A binder for this site on the plasmid stabilization system protein from Sphaerospermopsis has a mixed surface to satisfy. Greasy helical side chains favor burial, but they sit among charged groups that need polar partners, next to a strand whose backbone offers hydrogen bonds. The structures here are computed rather than measured, and so is every verdict on whether an edit strengthens, weakens or maintains binding.

Target sequence: MNIAWTPKSLRSFKRLIRKYPNLRPLIEQTLLQLAEDPFYPSLRTHKLKGELANVWSCSIDYNYRILFEFVENTEDQQEAILLLNLGTHDEVY

Starting nanobody: QVQLQESGGGLVQAGGSLRLSCAASAAIFNAYMIGWYRQAPGKERAAAAAAWRDGSTYAADSVKGRFTISRDNAKNTVYLQMNSLKPEDTAVYYCAALELGSTIRAYWGQGTQVTVSS

Predicted structure:
């Protein structure tokens, strides 16, 4: 499954790997798994409620999350993932 | 079409060594990251080692000091040297690549079995 950046998620990714180099392998491992199967058990993927309707969350580790939504790729009409943000639980809620 | 192909798996006695190879297509070899993942029977797939385009590497704590990842640019091949093998290293080993362009693309090999007998 293809994954696309938003400007915000790309900025968050660059900030996190610069500030916390030990997170780099965890984030990238999470992206690999998300692209293969967004519902793989270790991701703990779930749909958010309230003001973040239609937004999904998965775990990088205990503290860090990726927020995303499912979108249709207009070029090949396959389902894709749009990354909305990455950060701690408090930063992305 | 095959983009990543693993080889070098097999049966080995505890304490032995194996070298896994991941042959990548030219388009994939310069991906942001190429790594090795393993899935033991009844367990989830987990990272063993990874190499980034900038030359940095990672090894999981369970294999640090025993497994070494390396690249051969002339052959578009990534290797996993596995030393001091233990029965708990028994798994299917997968090569995977992550490409971070305007979109993120992930590629997985089909896996190679490593079995470590006691």
């Amino acid at each position: 499954m293809n994954i696309a950046w938003t400007p915000k998620s790309l900025r968050s990714f660059k900030r996190l790997i610069r500030k916390y180099p030990n997170l780099r392998p965890l984030i990238e491992q999470t992206l690999l798994q998300l692209a293969e199967d967004p519902f793989y058990p270790s991701l703990r993927t779930h749909k958010l409620k309230g003001e973040l309707a239609n937004v999904w969350s998965c775990s990088i580790d205990y503290n860090y999350r990726i927020l995303f939504e499912f979108v249709e790729n207009t070029e090949d009409q396959q389902e894709a993932i749009l990354l909305l943000n990455l950060g701690t639980h408090d930063e992305v809620y | 079409q095959v983009q990543l192909q693993e080889s070098g798996g097999g049966l080995v006695q505890a304490g032995g060594s194996l070298r896994l190879s991941c042959a990548a297509s030219a388009a994939i070899f310069n991906a942001y990251m190429i790594g090795w993942y393993r899935q033991a029977p009844g367990k989830e797939r987990a990272a063993a080692a990874a190499a980034w385009r900038d030359g940095s590497t990672y090894a999981a704590d369970s294999v640090k000091g025993r497994f070494t990842i390396s690249r051969d640019n002339a052959k578009n091949t990534v290797y996993l040297q596995m030393n001091s093998l233990k029965p708990e290293d028994t798994a299917v080993y997968y090569c995977a690549a992550l490409e971070l362009g305007s979109t993120i693309r992930a590629y997985w090999g089909q896996g190679t079995q490593v079995t470590v007998s006691s």

Residues are numbered sequentially along each chain, not by an antibody scheme. In the starting model, the nanobody's CDR1 and CDR2 loops meet the target's helical residues R24, P25 and E28. CDR3 reaches from target L31 and L32 to the strand carrying I3, A4 and W5, while framework residues meet target Q29, L32, E36 and Y40. All edits are in the binder, and each design is built on and compared with the best design so far, initially the starting sequence.

Q: What does L98->S, in CDR3, do to the starting design?

A: Predicted affinity decreases sharply. L98 packs against target E28, L31 and L32, whereas the serine design has no reliable bound structure. Serine is small and polar, so it probably leaves this largely hydrophobic patch poorly covered.

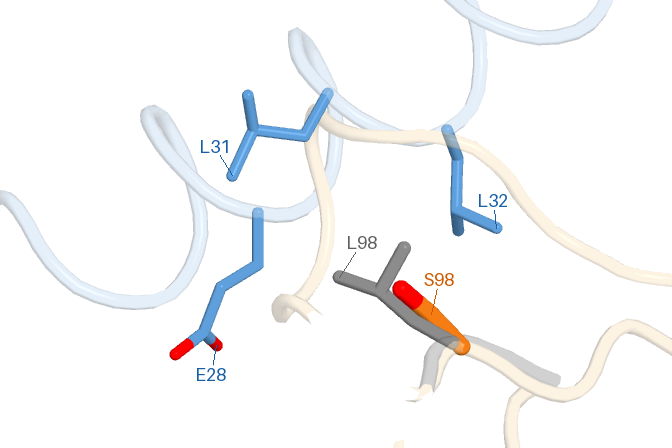
L98->S, overlaid on the earlier design's pose, with the old side chain gray, the new one orange and target E28, L31 and L32 blue. The close-ups each come from a single predicted structure, whose polar contacts are dashed; the description keeps to bonds found in a majority of the models.

Q: Further along CDR3, how does I104->T fare?

A: The modelled interaction gets weaker. I104 forms a backbone-to-backbone hydrogen bond with target I3 and nestles against I3, W5 and L31. With threonine, the binder cannot be placed with confidence. Threonine keeps the branched shape but is shorter and carries a hydroxyl, a likely mismatch for these nonpolar neighbors.

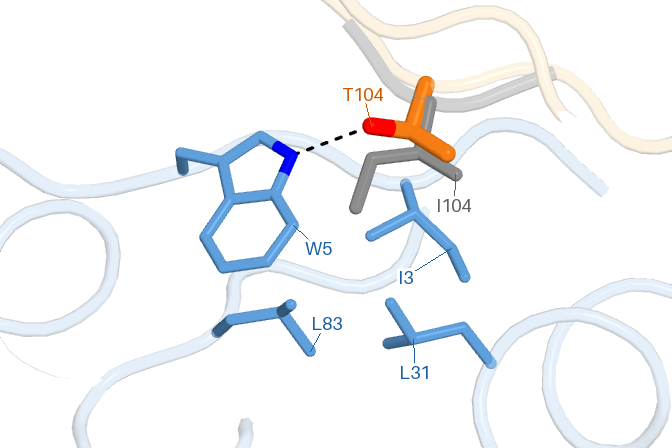
I104->T with target I3, W5, L31 and L83.

Q: What follows from Y58->W in CDR2?

A: The modelled interface improves, and the best design so far now carries W58. Both rings rest on target P25, but tryptophan's broader face may cover the proline more fully. Elsewhere, binder E44 gains a hydrogen bond to the backbone of target S42.

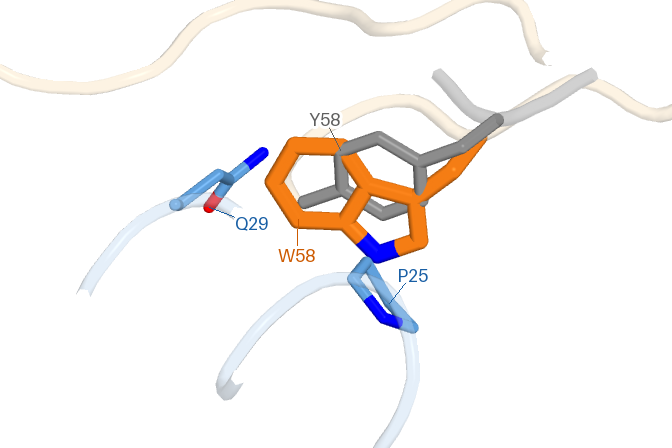
Y58->W with target P25 and Q29.

Q: How does the CDR3 pair L98->F and R105->K perform?

A: It is predicted to be very harmful. L98 lies against target E28 and L32, while R105 has no lasting contact with the target. The new design yields no trustworthy pose. A rigid ring may fit badly in leucine's place, though the two edits cannot be judged separately.

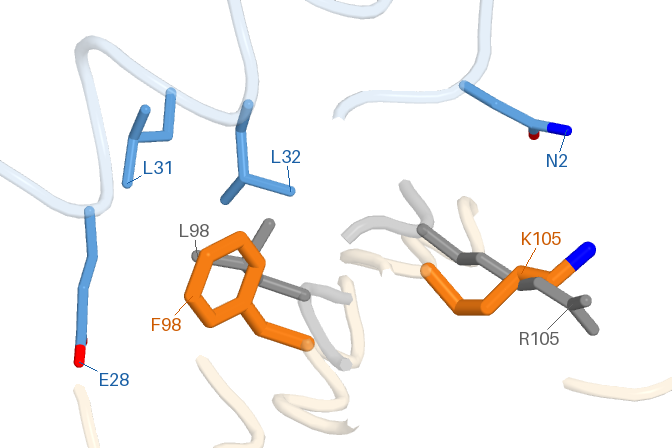
L98->F and R105->K with target N2, E28, L31 and L32.

Q: What happens with G101->I, in the middle of CDR3?

A: Predicted affinity decreases. The backbone of G101 hydrogen-bonds to target W5, but isoleucine loses that bond and only grazes W5. Glycine allows backbone angles that other residues resist, so the edit may disturb the loop as it stands.

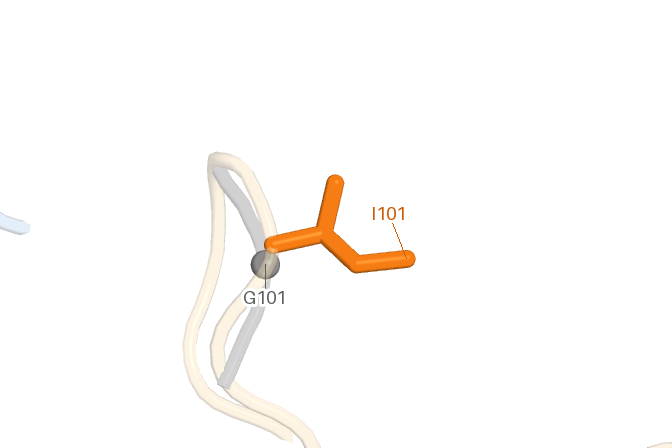
G101->I, with no target residue near enough to be drawn.

Q: What is the effect of T103->S together with I104->K in CDR3?

A: The modelled interaction gets much weaker, and no dependable complex emerges. T103 only brushes target I3, whereas I104 bonds to the I3 backbone and packs among I3, W5 and L31. Putting a charge in that greasy space is the likelier cause, although lysine is not tested alone.

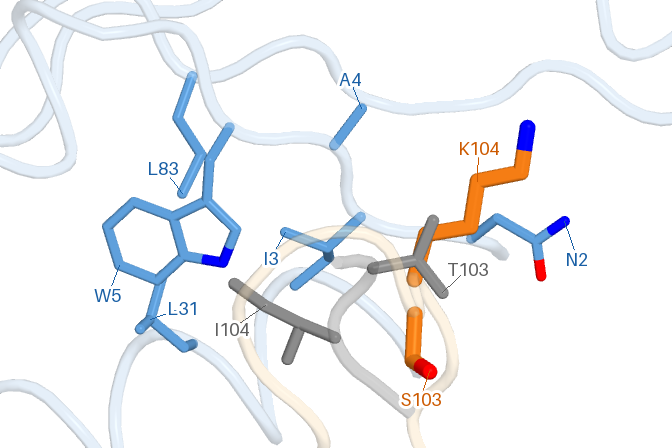
T103->S and I104->K with target N2, I3, A4, W5, L31 and L83.

Q: Suppose Y32->V in CDR1 is combined with L98->P. What results?

A: The modelled interface deteriorates severely. Binder Y32 hydrogen-bonds to target R24 and E28, and L98 covers target E28 and L32. After the edits, the pose is too uncertain to read contacts from. Valine has no polar side-chain group, and proline is compact and constrains the backbone, so either could contribute.

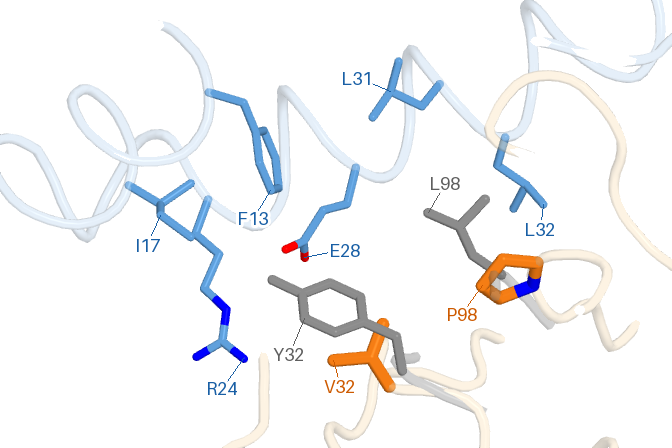
Y32->V and L98->P, overlaid on the earlier design's pose, with target F13, I17, R24, E28, L31 and L32.

Q: How does G101->F compare with the best design so far?

A: Its modelled interaction is weaker. Phenylalanine retains glycine's backbone hydrogen bond to target W5, and its ring adds no packing. Loss of that bond therefore cannot account for both setbacks at this position, and the contacts leave this one unexplained.

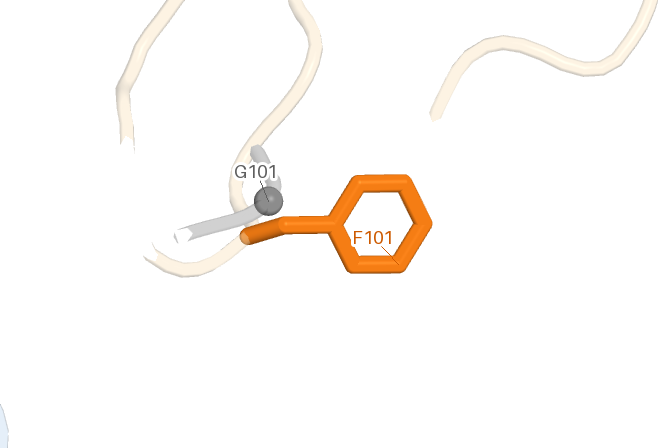
G101->F, with no target residue within drawing range.

Q: What comes of S56->D in CDR2 with A97->W in CDR3?

A: The pair is predicted to be harmful. Position 56 is only marginally in contact with target R24 before and after, so the new negative charge yields no salt bridge. Position 97 likewise just skims target L32, despite the added bulk. Binder E44 loses its packing against target P41, but nothing points to one edit over the other.

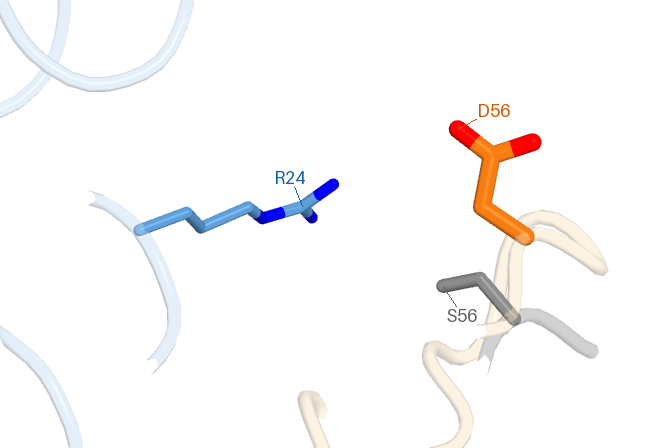
S56->D with target R24.

Q: What does Y32->V do by itself?

A: Predicted affinity decreases, though less than when L98->P accompanies it. Valine still packs against target E28, but tyrosine's hydrogen bonds to R24 and E28 are gone, and binder W52 stops packing on both. New contacts from binder M33 to target Q29 and binder L100 to target E28 apparently do not compensate. This charged patch seems to favor a ring that can hydrogen-bond.

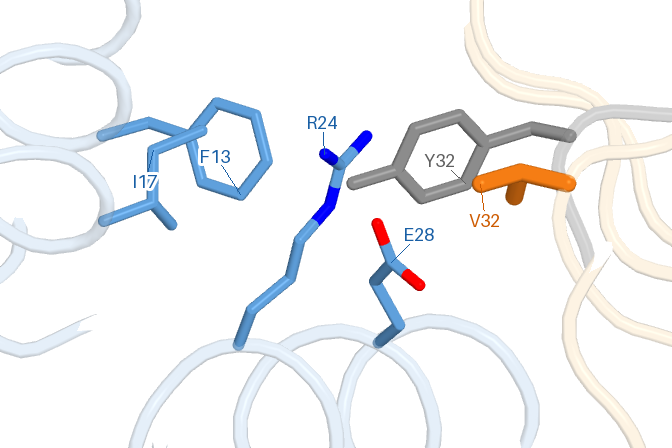
Y32->V with target F13, I17, R24 and E28.

Q: How do D54->T in CDR2 and S102->P in CDR3 fare together?

A: The modelled interface deteriorates. D54 lightly touches target R24, while threonine makes no persistent contact. S102 grazes target W5, proline grazes A4 and W5, and binder T103 gains packing against target N2. Removing a negative charge near an arginine could be costly, but neither edit is isolated.

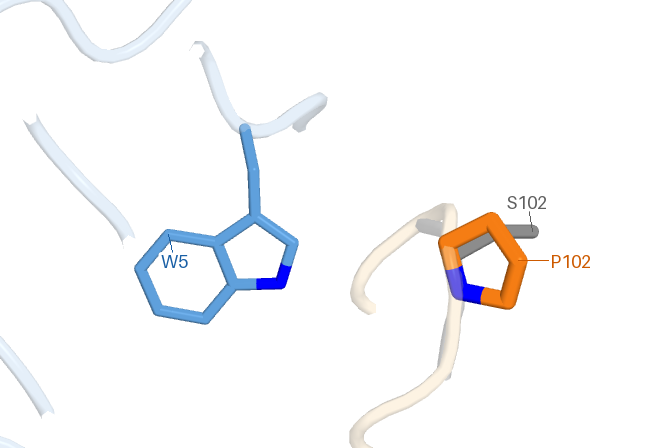
S102->P with target W5.

Q: Back in CDR2, what is the result of W58->H?

A: The modelled interaction gets weaker. Histidine still sits on target P25, but binder E44 loses its hydrogen bond to the target S42 backbone. Tryptophan now outranks both tyrosine and histidine here, suggesting that a large aromatic face suits this proline.

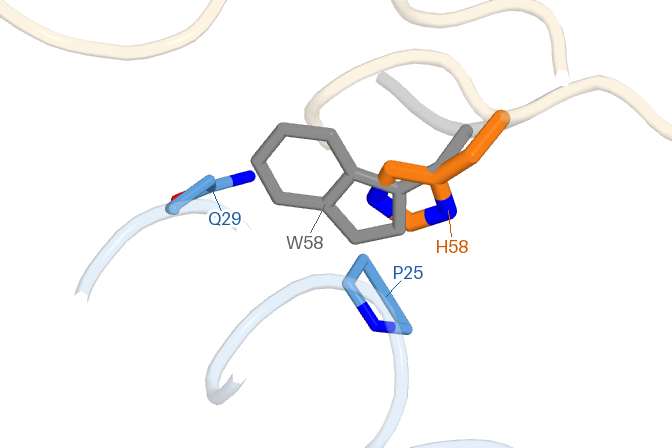
W58->H with target P25 and Q29.

Q: What about S56->Y paired with L98->M?

A: Predicted affinity decreases greatly. S56 has only a glancing contact with target R24, L98 packs against target E28 and L32, and the edited binder finds no convincing placement. Methionine is hydrophobic but unbranched and flexible, so it may fill leucine's space less well. The bulky tyrosine could also be responsible.

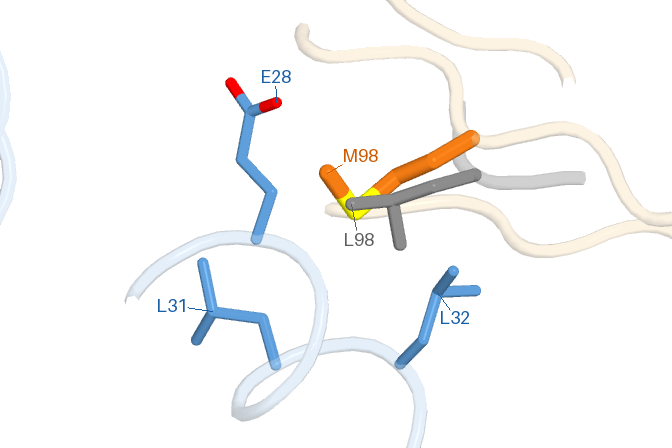
L98->M with target E28, L31 and L32.

Q: What happens when G101->I and S102->P are made together?

A: Predicted affinity increases, and both edits join W58 in the best design so far. Position 101 gives up its backbone hydrogen bond to target W5, with isoleucine lightly touching W5 and L10. Proline, like serine, just brushes W5. However, the backbone of binder L100 now bonds to target W5, and that of binder A47 to target Q29.

Since G101->I alone is predicted to be harmful, proline may set the loop in a shape that accommodates isoleucine. S102->P is never tested alone, so the credit belongs to the pair.

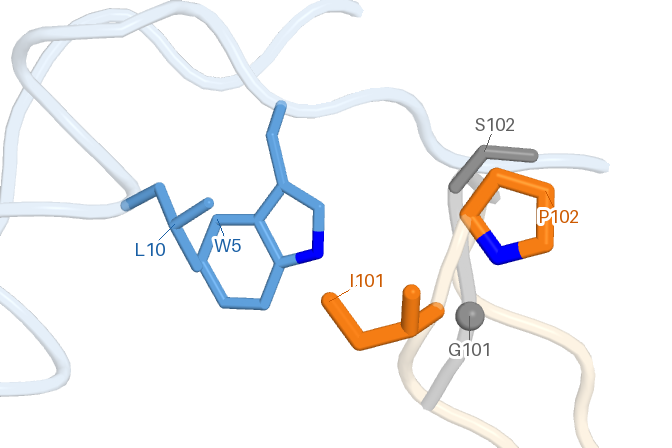
G101->I and S102->P with target W5 and L10.

Q: On this background, how does L98->M fare with A106->Y, also in CDR3?

A: The modelled interface deteriorates badly. Methionine keeps leucine's contact with target E28 but loses L32. Tyrosine packs on target L32, as alanine does, and adds a hydrogen bond to the E28 backbone. Binder L100 and T103 gain packing on target W5 and A4 respectively, while binder Y37 loses target Q29 and binder E44 loses S42. The two larger side chains may compete for room, and the new bond is evidently not enough to offset the cost.

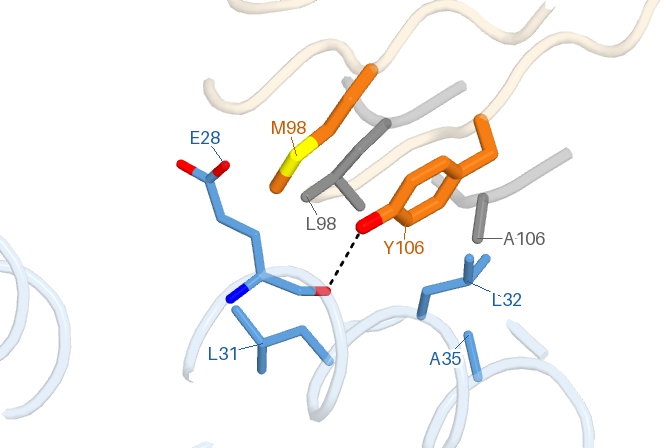
L98->M and A106->Y with target E28, L31, L32 and A35.

Q: What do Y32->H and L98->I do in combination?

A: They are predicted to be harmful. Histidine preserves tyrosine's hydrogen bonds to target R24 and E28. Isoleucine keeps leucine's packing on target L32 but not on E28, and binder R45 loses a hydrogen bond to target Q33. Side-chain shape at position 98 may matter as much as hydrophobicity, although histidine could share the blame.

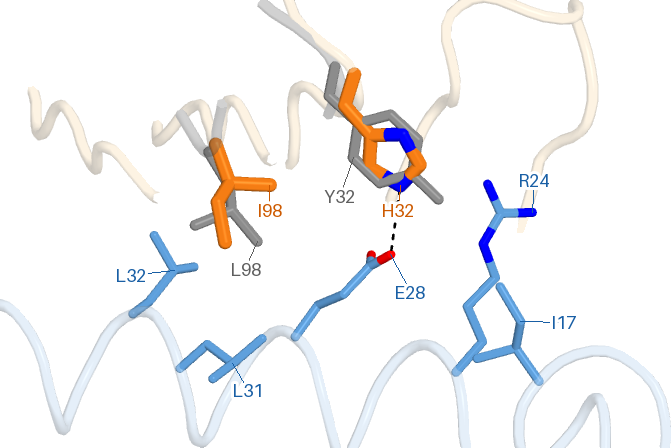
Y32->H and L98->I with target I17, R24, E28, L31 and L32.

Q: How does T103->I, in CDR3, affect the design?

A: It is predicted to be harmless, with no clear gain, so T103 stays. Threonine skims target I3, whereas isoleucine packs against N2, and binder R45 loses its hydrogen bond to target Q33. This position appears to tolerate either a polar or a nonpolar branched side chain.

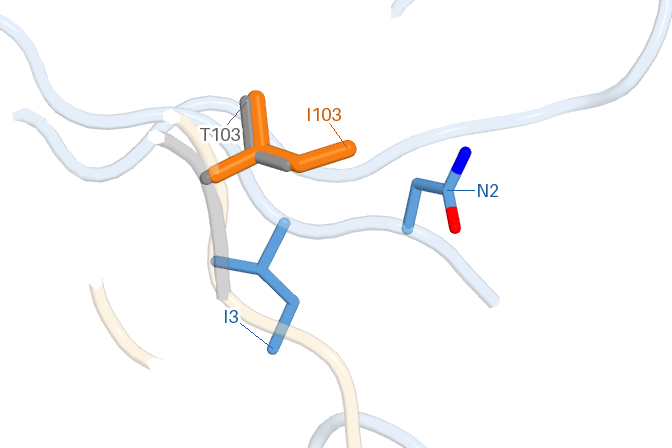
T103->I with target N2 and I3.

Q: Next door, what is the outcome of I104->F?

A: The modelled interaction gets stronger, and F104 enters the best design so far. Phenylalanine keeps the backbone bond to target I3 and the packing on I3 and L31, while trading W5 for L32. Binder L100 now packs on target W5, and binder Y32 and D54 gain packing and a salt bridge, respectively, with target R24. Binder Y37 loses contact with target Q29, and binder E44 loses its packing and backbone bond with target S42. The larger nonpolar side chain probably fills the space between strand and helix better.

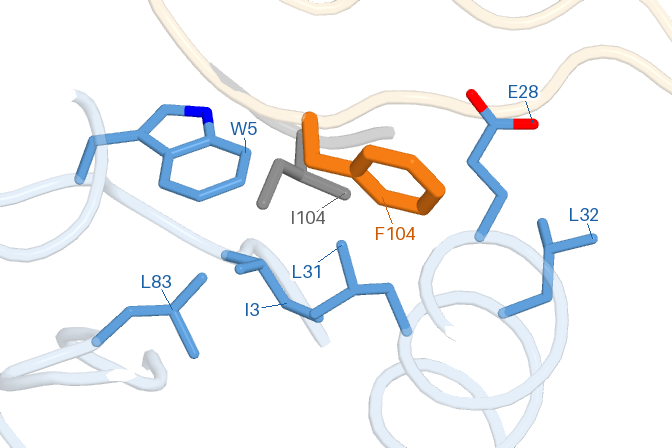
I104->F with target I3, W5, E28, L31, L32 and L83.

Q: What does W52->F do in CDR2?

A: Predicted affinity decreases steeply. W52 lies across target R24, P25 and E28 and hydrogen-bonds to E28, but with phenylalanine there is no credible bound model. Phenylalanine is smaller and lacks tryptophan's ring NH, so lost coverage and lost hydrogen bonding may both matter.

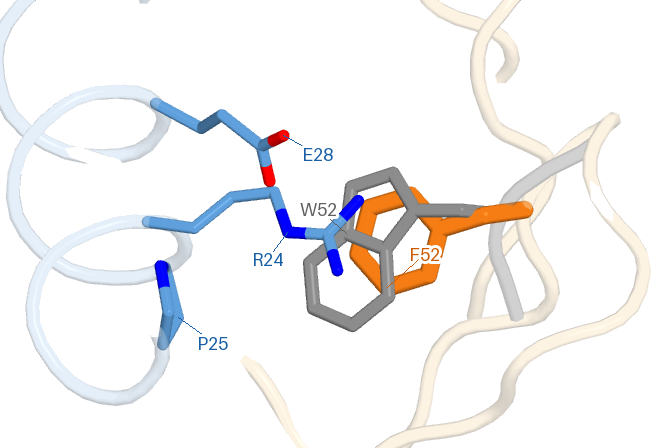
W52->F with target R24, P25 and E28.

The best design overall carries Y58->W, G101->I, S102->P and I104->F. Its modelled interaction is far stronger than that of the starting nanobody, and its interface is predicted with confidence.

Final sequence: QVQLQESGGGLVQAGGSLRLSCAASAAIFNAYMIGWYRQAPGKERAAAAAAWRDGSTWAADSVKGRFTISRDNAKNTVYLQMNSLKPEDTAVYYCAALELIPTFRAYWGQGTQVTVSS

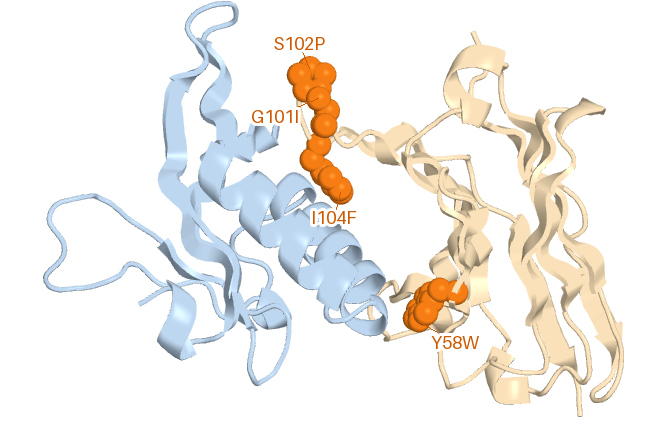
The whole final complex, with the target pale blue, the binder pale orange and the side chains that differ from the start as orange spheres.

Against the target's hydrophobic surface, the predictions favor well-fitted nonpolar side chains. Binder F104 covers target I3, L31 and L32 while bonding to the I3 backbone, and binder L98 packs against target E28 and L32. Every design that replaces L98 has lower predicted affinity, although only serine is tested alone. In the loop between them, the models favor I101 together with P102, an arrangement in which I101 meets target L10 and binder L100 packs on target W5 and F13.

Around target R24 and E28, the predictions favor aromatic rings that also hydrogen-bond, as binder Y32 and W52 do, with D54 supplying a salt bridge to R24. Target P25 is best served by the broad ring of W58. The framework contributes too, with binder R45 pairing with target E36, E44 meeting target Y40 and S42, and Y37 and W108 covering target L32, though no edit tests these positions.

The predictions argue against polar or charged side chains at binder position 104, replacing L98, shrinking the rings at 32, 52 or 58, and adding bulk at 101 without the neighboring proline.